The target, a gamma carbonic anhydrase family protein from an unclassified Elusimicrobiota: MIREFGGHKPTIHPSAFVHETAEIIGKVTLEKNASVWPYCVLRGDIAEILIGEGTNIQDNTVIHTNEGKPSILGKGISVGHSVVLHGCTVKDHCIIGMGAILLDGTVVEEECIIGAGAVLSPNTKVAKGSMALGVPARVVRPLRLDEIEHILWNAQEYLRLSDAHRKTSRKIF

The starting antibody Fv, heavy chain (HC) then light chain (LC): VH: EVKLEESGGGLVQPGGSMKLSCAASGFDFSAVAMDWVRQSPEKGLEWVAEIKPKSKNYAIHYAESVKGRFTVSRDDSKSSVYLQMNSLRAEDTGIYYCSGDLNAYWGQGTLVTVSA VL: QVVLTQSPGIMSASPGEKVTITCSASSSLTFMYWFQQKPGTSPKLWIYSTSRLISGVPARFRGSGSGTSYSLTISRMEAEDAATYYCQQRSSYPITFGGGTKLEIK

Predicted starting complex, target first:
Amino acid sequence: MIREFGGHKPTIHPSAFVHETAEIIGKVTLEKNASVWPYCVLRGDIAEILIGEGTNIQDNTVIHTNEGKPSILGKGISVGHSVVLHGCTVKDHCIIGMGAILLDGTVVEEECIIGAGAVLSPNTKVAKGSMALGVPARVVRPLRLDEIEHILWNAQEYLRLSDAHRKTSRKIF
Amino acid sequence: EVKLEESGGGLVQPGGSMKLSCAASGFDFSAVAMDWVRQSPEKGLEWVAEIKPKSKNYAIHYAESVKGRFTVSRDDSKSSVYLQMNSLRAEDTGIYYCSGDLNAYWGQGTLVTVSA
Amino acid sequence: QVVLTQSPGIMSASPGEKVTITCSASSSLTFMYWFQQKPGTSPKLWIYSTSRLISGVPARFRGSGSGTSYSLTISRMEAEDAATYYCQQRSSYPITFGGGTKLEIK
């Protein structure tokens, strides 16, 4: 469901895919070809939420913000299932592994992979081209070329899948 | 620093056999796919074979022109990849490069000349 | 198999000129890869995933395209850019290269 809050309406590019079970509230911007998958909650009732071009927000992911701490995602990002993004910045072409938690003030630079279940403590910075794992998350190595390629491929696959859902998925009951 | 060093090239008669070796260092060899690519003035760059890492079950693919005659293999404990070439033909002549990680890494090449 | 056709086969450019090299594919691709090769040296991966520059490649290089049509552009030719450039596809086996474009400095 897409909802106004406090006089602020979500801005959703016509090409963006928003599943009917997603909740999108208030100061939320979805750019060209962004996608929001089943049971996601994007609640922009404090600071804003921006989802860049071609970024996918996968099932059960929650995005919220804090005063002065918007959640800003660049382009070509894959945010895995059941992720929590809270007042954080993710730059272009990253994978955020399923079940990860990114807390206030965290910054993930371009071309990074955040491992499944990883927890980025407040204000953590992950340098460009890094693999970060664990609780608390630490950079363990740079990415290989094939891993960067996989990031780009995965974002394209979700764009293809979102189109397939528009064309072939229908409510039965 | 990444280093790939091919060896085993030389002169061989048509119908003969030759085995090329490539020793790798400076990267996680066991995590990446490795390729053989050859180059000749007549055909330019030509992909020959690929062997995937263990995580992809060491899957192998060949160019049609070498299928059945060439065998690629790897030994992760030695950080090495090999190309066994049988039933060699004149058109197999060229510089053979060892390459890896989506052709991000290249050796200096070893010359194979197939001539009567 | 996917055939890659590069154009032109040979070209010359003066310093400062914009250079465009094209690569067309016989079927749709996910990504295009570009290699630079100078005489007596191995090919070097130059641009991967259509538009992304390998570390150390000058910013004057640009890769673009989609589907069956791809290009490598140099915004301002420099003498060091003289080389042969190859396109490559990895979307289907066998992996294939274009025939190359020899770029010369005037």
């Amino acid at each position: 469901m897409i909802r106004e809050f406090g006089g602020h309406k979500p801005t959703i590019h016509p090409s963006a895919f928003v599943h009917e079970t997603a909740e999108i509230i208030g100061k939320v911007t979805l750019e060209k070809n962004a996608s929001v998958w089943p049971y996601c909650v994007l609640r922009g009732d404090i600071a804003e939420i921006l989802i860049g071009e071609g970024t996918n927000i996968q099932d059960n992911t929650v995005i919220h913000t804090n005063e002065g701490k918007p959640s800003i995602l660049g382009k070509g990002i894959s945010v895995g299932h059941s992720v929590v993004l809270h007042g954080c910045t993710v730059k272009d072409h990253c994978i955020i592994g399923m079940g990860a938690i990114l807390l206030d003030g965290t910054v993930v630079e371009e071309e990074c992979i955040i491992g499944a279940g990883a927890v980025l403590s407040p204000n953590t910075k992950v340098a460009k081209g890094s693999m970060a794992l664990g609780v608390p998350a630490r950079v363990v190595r740079p990415l290989r070329l094939d891993e960067i390629e996989h990031i780009l491929w995965n974002a394209q696959e979700y764009l293809r899948l979102s189109d397939a859902h528009r064309k072939t998925s229908r409510k039965i009951f | 620093e990444v280093k790939l060093e091919e060896s085993g090239g030389g002169l061989v008669q048509p119908g003969g056999s030759m085995k090329l070796s490539c020793a790798a260092s400076g990267f996680d060899f066991s995590a990446v796919a490795m390729d053989w690519v050859r180059q000749s003035p007549e055909k330019g760059l030509e992909w020959v074979a690929e062997i995937k890492p263990k995580s992809k079950n060491y899957a192998i693919h060949y160019a049609e022109s070498v299928k059945g005659r060439f065998t690629v293999s790897r030994d992760d404990s030695k950080s090495s990849v090999y190309l066994q070439m049988n039933s060699l033909r004149a058109e197999d002549t060229g510089i053979y490069y060892c390459s890896g990680d989506l052709n991000a890494y290249w050796g200096q090449g070893t010359l194979v000349t197939v001539s009567a | 198999q996917v055939v890659l056709t590069q154009s032109p086969g040979i070209m010359s450019a003066s310093p400062g000129e914009k250079v465009t090299i094209t690569c067309s594919a016989s079927s749709s691709l996910t990504f295009m890869y570009w290699f630079q090769q100078k005489p007596g040296t191995s090919p070097k991966l130059w641009i991967y995933s259509t538009s992304r520059l390998i570390s150390g490649v000058p910013a004057r290089f640009r890769g673009s395209g989609s589907g069956t049509s791809y290009s490598l552009t140099i915004s301002r030719m420099e003498a060091e850019d003289a080389a042969t450039y190859y396109c490559q596809q990895r979307s289907s086996y066998p992996i294939t290269f274009g025939g190359g474009t020899k770029l010369e400095i005037k």

Residues are numbered sequentially along each chain shown. The structures were computed, and every effect on binding described here comes from a computed judgement of the interface, not from an experiment.

The site lay mostly on a helical stretch of the target, where L145, I148, L152 and W153 offered greasy or aromatic surface among the polar and charged D146, E149, Q156 and R160. Loop residues H93, E111 and R144 completed it. The acids D146, E149 and E111 gave much of the surface a negative character.

In the starting model, HC A31 lay against the target's R144. In the third heavy-chain loop, D101 hydrogen-bonded to the backbone of L145 and D146, although its own negative charge sat near that of D146. Its neighbor L102 rested on L145, D146 and E149, and A104 touched L145. On the light chain, F31 covered E149, L152, W153 and Q156, while Y33 and S49 each hydrogen-bonded to E149. The framework residue Y48 contacted L145 and I148. R52 paired its charge with E111, hydrogen-bonded to H93 and also lay against L152. This was the first template.

The first mutant carried HC L102K + LC Y48L + LC S49V. The old leucine had covered L145, D146 and E149, the tyrosine had sat on L145 and I148, and the serine had held a hydrogen bond to E149. Introduced into the binder, the three swaps gave a predicted affinity that was compromised, so the template was kept. K102 did form a salt bridge with E149, and V49 rested on E149 and L152, but L48 made only marginal contact with L145. HC D101 also lost its contact with L145, and LC R52 lost H93. The new charge pair probably did not repay the lost polar and aromatic contacts, though the swaps can't be separated.

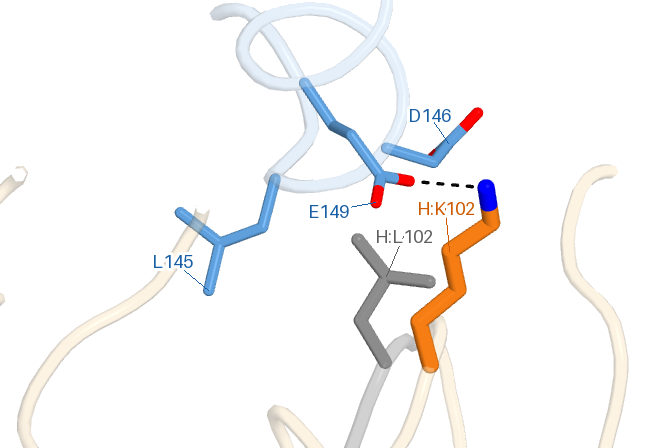
HC L102K with the target's L145, D146 and E149; the old side chain is gray, the new one orange and the target's residues blue. Dashes in these pictures mark polar contacts in a single prediction; the text counts only contacts that most of the models share.

The next mutant combined HC L102K + LC F31V + LC Y48M. In the template, L102 contacted L145, D146 and E149, F31 covered E149, L152, W153 and Q156, and Y48 touched L145 and I148. The combined change seemed, by prediction, to hurt badly, and the template stood. The model could not place this binder reliably, so there were no new contacts to interpret. Two aromatic rings had given way to smaller or more flexible side chains, which may have contributed, but no single swap can be blamed.

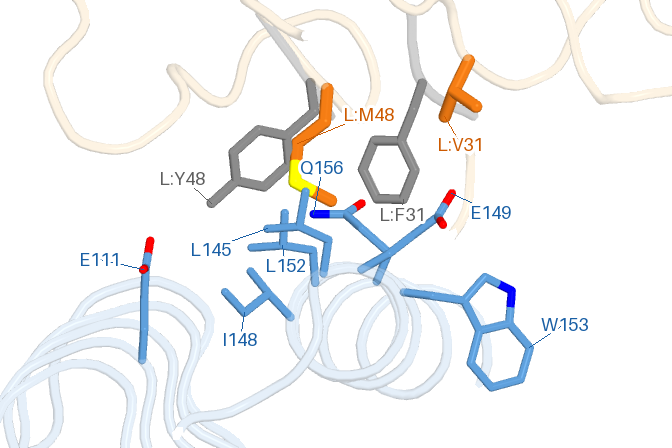
LC Y48M and LC F31V with the target's E111, L145, I148, E149, L152, W153 and Q156.

LC Y48R was then tried alone, replacing the framework tyrosine that lay on L145 and I148. The comment attached to this swap: predicted to help binding. The improvement was plain, and the mutant became the new template. R48 formed salt bridges with both E111 and E149 while still contacting L145. Nearby, LC T30 now touched W153 and Q156, and Y33 gained a hydrogen bond to W153, whereas HC L102 gave up L145 and LC F31 gave up E149. A positive side chain between two acids is the likely reason.

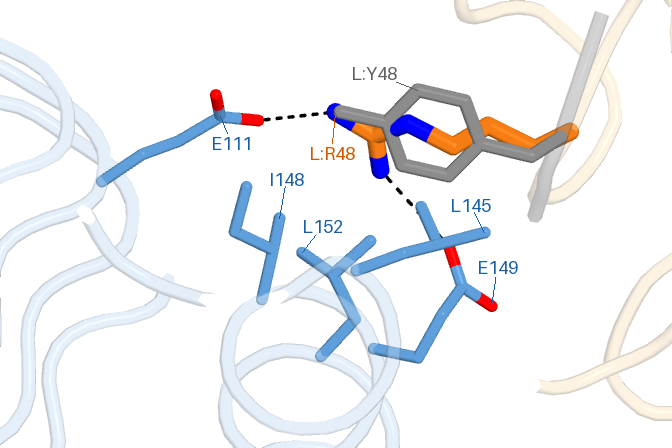
LC Y48R with the target's E111, L145, I148, E149 and L152.

The following mutant joined LC R52N + LC R90G + LC S91L. In the new template, R52 hydrogen-bonded to H93 and lay against H93 and L152, while R90 and S91 only grazed W153. Looking at the three swaps together, the predicted binding verdict was strongly unfavorable, and the template was retained. N52 made slight contact with E111, and neither G90 nor L91 held a steady contact. HC L102 and A104 moved onto L145, but HC A31 lost R144, and LC T30 and F31 both lost W153. The loss of contact with W153 may be part of the story, but the combination does not show which swap caused it.

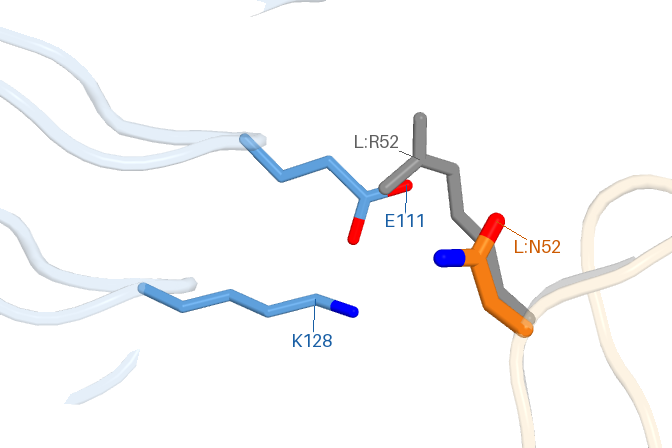
LC R52N with the target's E111 and K128, the old binder laid onto the new pose.

LC F31W enlarged the aromatic side chain that covered L152, W153 and Q156. Introduced into the binder, it gave a predicted affinity that was compromised, plainly but not drastically, and the template did not change. W31 sat on E149 and L152 but no longer on W153 or Q156. T30 lost those same two residues, and Y33 lost its hydrogen bond to W153, while HC L102 regained L145. The larger ring probably fitted this spot less well than phenylalanine.

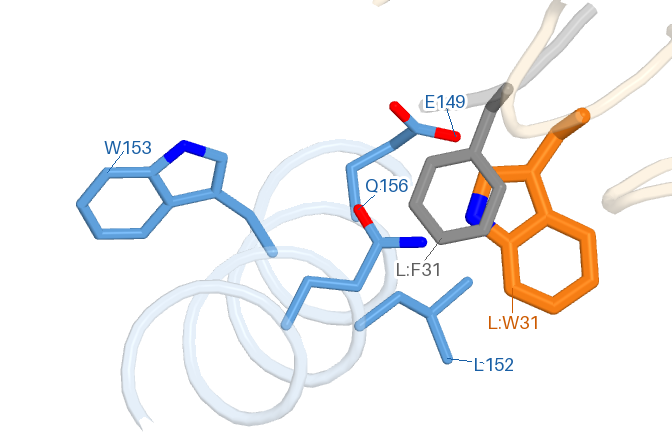
LC F31W with the target's E149, L152, W153 and Q156.

HC D101N + HC L102N + LC Y33D altered both sides of the interface. D101 hydrogen-bonded to the backbone of D146 despite the nearby like charge, L102 rested on D146 and E149, and Y33 contacted E149 and hydrogen-bonded to both E149 and W153. The combined change seemed, in the prediction, to hurt severely, so the template remained. No trustworthy placement came out of the model. D33 would have brought a negative charge toward E149, a plausible problem, but its share can't be separated from those of the two asparagines.

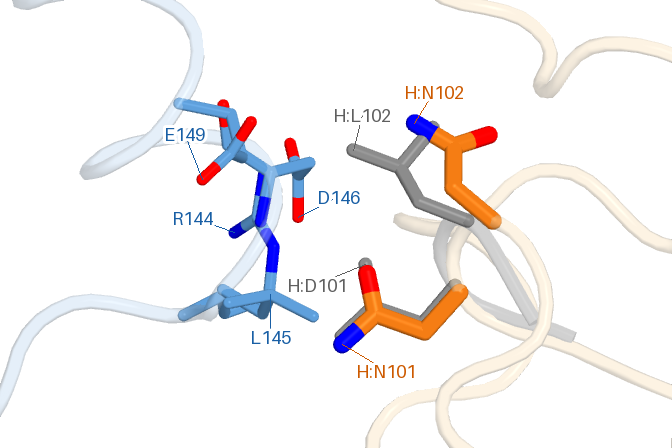
HC D101N and HC L102N with the target's R144, L145, D146 and E149, the mutant laid onto the earlier design's pose.

LC R52N was next made on its own. The arginine it replaced hydrogen-bonded to H93 and lay against H93 and L152. The comment attached to this swap: predicted to help binding. The gain was plain, and the asparagine entered the template. Yet N52 made only slight contact with L152, so the contacts don't explain the improvement. The result does show that R52N by itself was not what sank the earlier triple mutant; R90G, S91L or the combination must have mattered there.

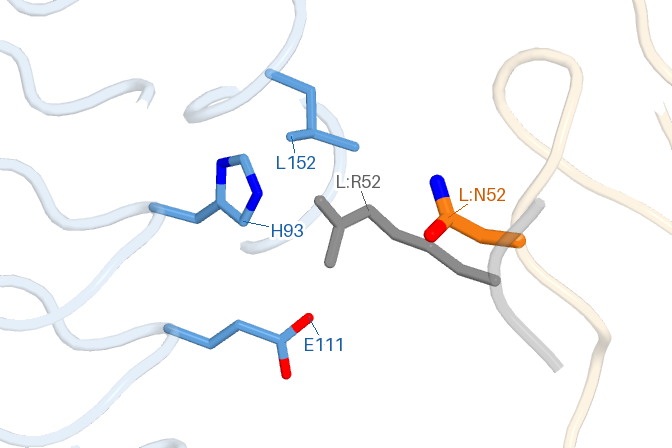
LC R52N with the target's H93, E111 and L152.

LC R48Y put the original tyrosine back at the framework position, removing an arginine that bridged E111 and E149 and lay on L145. Looking at this swap, the predicted binding verdict was strongly unfavorable, and R48 stayed. Y48 hydrogen-bonded to E111 and contacted L145 and I148, and HC D101 and A104 moved closer to L145. Against that, T30 lost W153 and Q156, and Y33 lost its hydrogen bond to W153. The tyrosine could not replace the arginine's positive charge beside the two acids, which is probably what mattered.

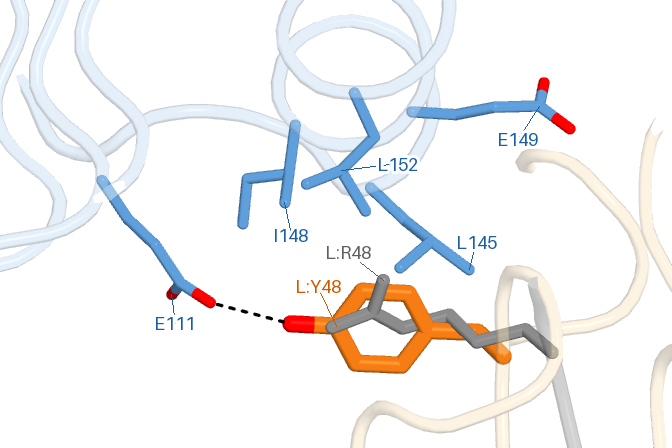
LC R48Y with the target's E111, L145, I148, E149 and L152.

HC D101L replaced the aspartate that hydrogen-bonded to the backbone of D146 while sitting near that residue's like charge. Introduced alone, it gave a predicted affinity that was heavily compromised, and the template kept its aspartate. The modelled complex was too uncertain to read contacts from. Leucine cannot make the lost hydrogen bond, but it also removes a like charge, so the cause remains unclear.

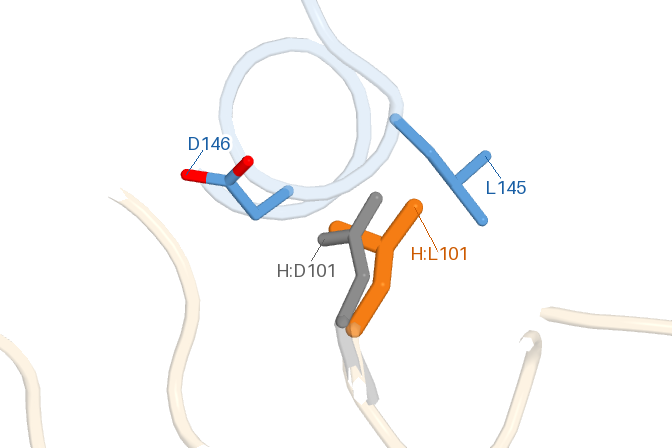
HC D101L with the target's L145 and D146, the mutant laid onto the earlier design's pose.

HC L102N + LC F31I + LC R48N changed three contact residues at once. L102 lay on D146 and E149, F31 covered L152, W153 and Q156, and R48 bridged E111 and E149 while touching L145. The combined change seemed, by prediction, to hurt greatly, and the template was unchanged. Again the binder could not be positioned with confidence. Losing the positive charge of R48 and the aromatic ring of F31 would both be expected to cost something, but their shares are unknown.

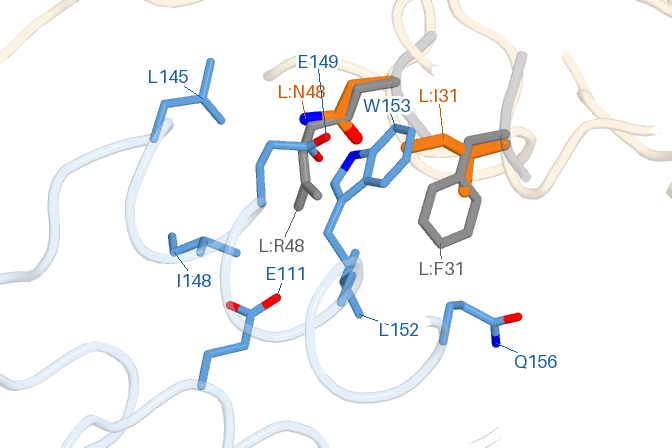
LC R48N and LC F31I with the target's E111, L145, I148, E149, L152, W153 and Q156.

The next mutant was HC V32I + HC D101L + LC N52R. V32 had only brushed R144 and D146, D101 hydrogen-bonded to the backbone of D146, and N52 made slight contact with L152. The comment attached to the trio: predicted to help binding. The gain was plain, and all three swaps were carried into the template. I32 now lay on R144, taking over from HC A31, and L101 covered L145 and D146. R52 paired with E111, hydrogen-bonded to H93 and contacted L152. Added greasy contact and a pairing of opposite charges fit the result. L101 had failed alone, so its success here depended on its companions, but which of them mattered is not shown.

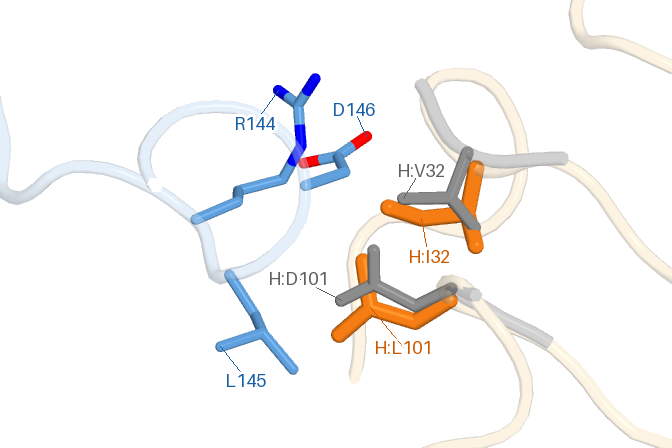
HC D101L and HC V32I with the target's R144, L145 and D146.

LC Y33V removed a tyrosine that contacted E149 and hydrogen-bonded to both E149 and W153. Looking at this swap, the predicted binding verdict was strongly unfavorable, and Y33 was kept. The model gave no dependable arrangement of the two partners. Valine has neither the hydroxyl nor the ring, so it could not replace the tyrosine's polar contacts, a likely reason for the loss.

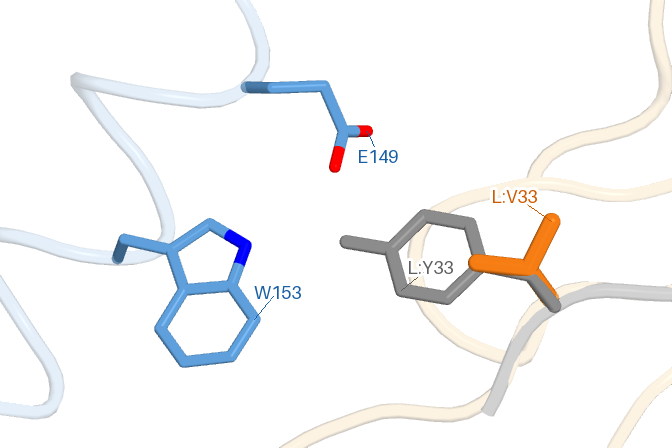
LC Y33V with the target's E149 and W153, the mutant laid onto the earlier design's pose.

LC F31I isolated a swap seen earlier only in company. F31 covered L152, W153 and Q156. Introduced into the binder, isoleucine gave a predicted affinity that was severely compromised, and the template held. I31 touched only L152, and the binder shifted on the target. T30 lost its contacts with W153 and Q156 as well as a hydrogen bond to R160. Isoleucine is greasy but not aromatic, and it probably could not cover the same surface.

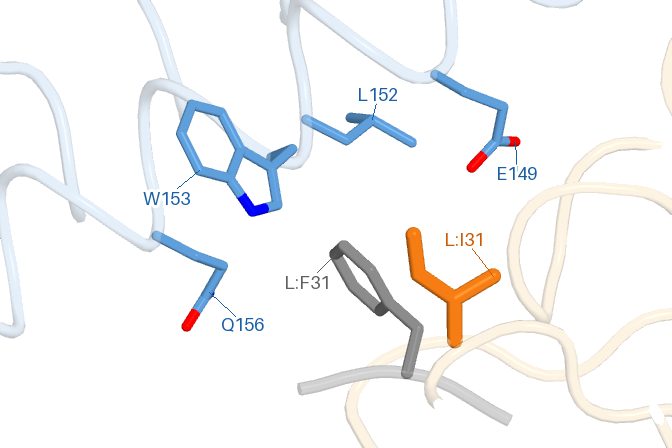
LC F31I with the target's E149, L152, W153 and Q156.

LC S49D replaced the small serine that hydrogen-bonded to E149. The change seemed, in the prediction, to hurt a great deal, so the serine stayed. The computed pose was not reliable enough to yield contacts. An aspartate facing E149 would set like charges against each other, which is the probable reason.

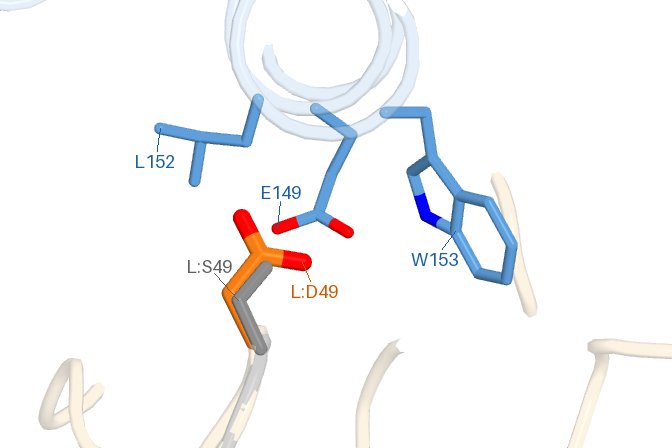
LC S49D with the target's E149, L152 and W153, the mutant laid onto the earlier design's pose.

HC L101K + HC L102G + LC R52D changed two heavy-chain leucines and the light-chain arginine. L101 rested on L145 and D146, L102 on D146 and E149, and R52 paired with E111, hydrogen-bonded to H93 and touched L152. The comment attached to this combination: predicted to hurt binding, and by a large margin. The template was left alone. Once more, no settled interface emerged. D52 would have put a negative charge near E111, and G102 has no side chain to cover the helix, so either may have contributed, but the trio can't be untangled.

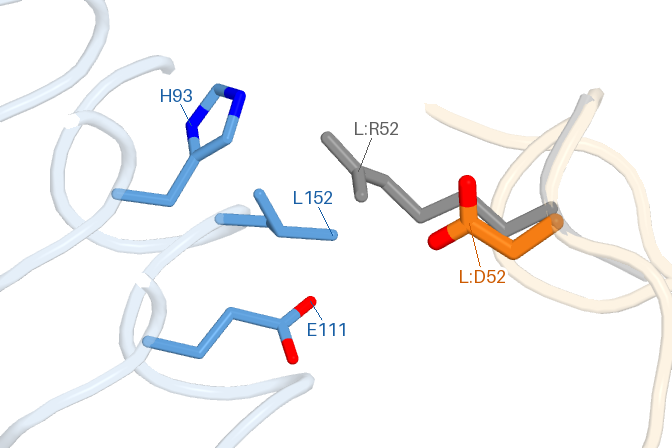
LC R52D with the target's H93, E111 and L152, the mutant laid onto the earlier design's pose.

The overall best was therefore the HC V32I + HC D101L + LC N52R mutant. Relative to the starting antibody it carried HC V32I, HC D101L and LC Y48R, since LC position 52 had returned to arginine. Its interface was modelled with confidence, and its predicted binding was far better than the start's. Whether it binds in reality is unknown.

The best design, heavy chain then light chain: VH: EVKLEESGGGLVQPGGSMKLSCAASGFDFSAIAMDWVRQSPEKGLEWVAEIKPKSKNYAIHYAESVKGRFTVSRDDSKSSVYLQMNSLRAEDTGIYYCSGLLNAYWGQGTLVTVSA VL: QVVLTQSPGIMSASPGEKVTITCSASSSLTFMYWFQQKPGTSPKLWIRSTSRLISGVPARFRGSGSGTSYSLTISRMEAEDAATYYCQQRSSYPITFGGGTKLEIK

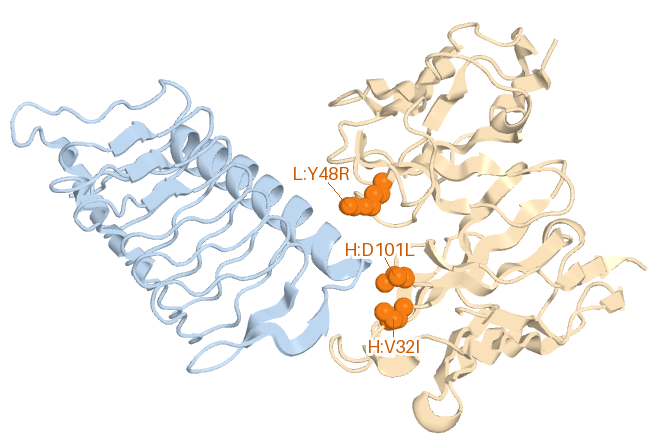
The whole final complex, with the target pale blue, the binder pale orange and the side chains that differ from the start shown as orange spheres.

What the predictions favor against this target is a light chain that supplies both aromatic surface and positive charge. LC 48 is the clearest case: arginine, between E111 and E149, was favored over tyrosine in both directions, and mutants with leucine, methionine or asparagine there also lost, though always alongside other swaps. LC 31 wants phenylalanine over L152, W153 and Q156; tryptophan and isoleucine each lost alone, and valine lost in company. LC 33 wants tyrosine, with its ring and its polar contacts to E149 and W153. LC 49 suits a small polar serine; aspartate lost alone, and valine lost within a combination.

LC 52 is less settled. Asparagine was favored over arginine in one template, yet arginine returned as part of a better trio. Aspartate there appeared only in a poor combination, but a negative charge near E111 is a sensible thing to avoid.

On the heavy chain, leucine at 102 is the cautious choice, since lysine, asparagine and glycine all appeared in losing mutants, though never alone. At 101, leucine worked only with I32 and R52 present, so it should be treated as dependent on its surroundings. Isoleucine at 32 offers greasy contact with R144, but its own contribution was never isolated. More broadly, the predictions favor keeping added negative charge away from E111 and E149, and keeping the aromatic cover over L152 and W153 intact.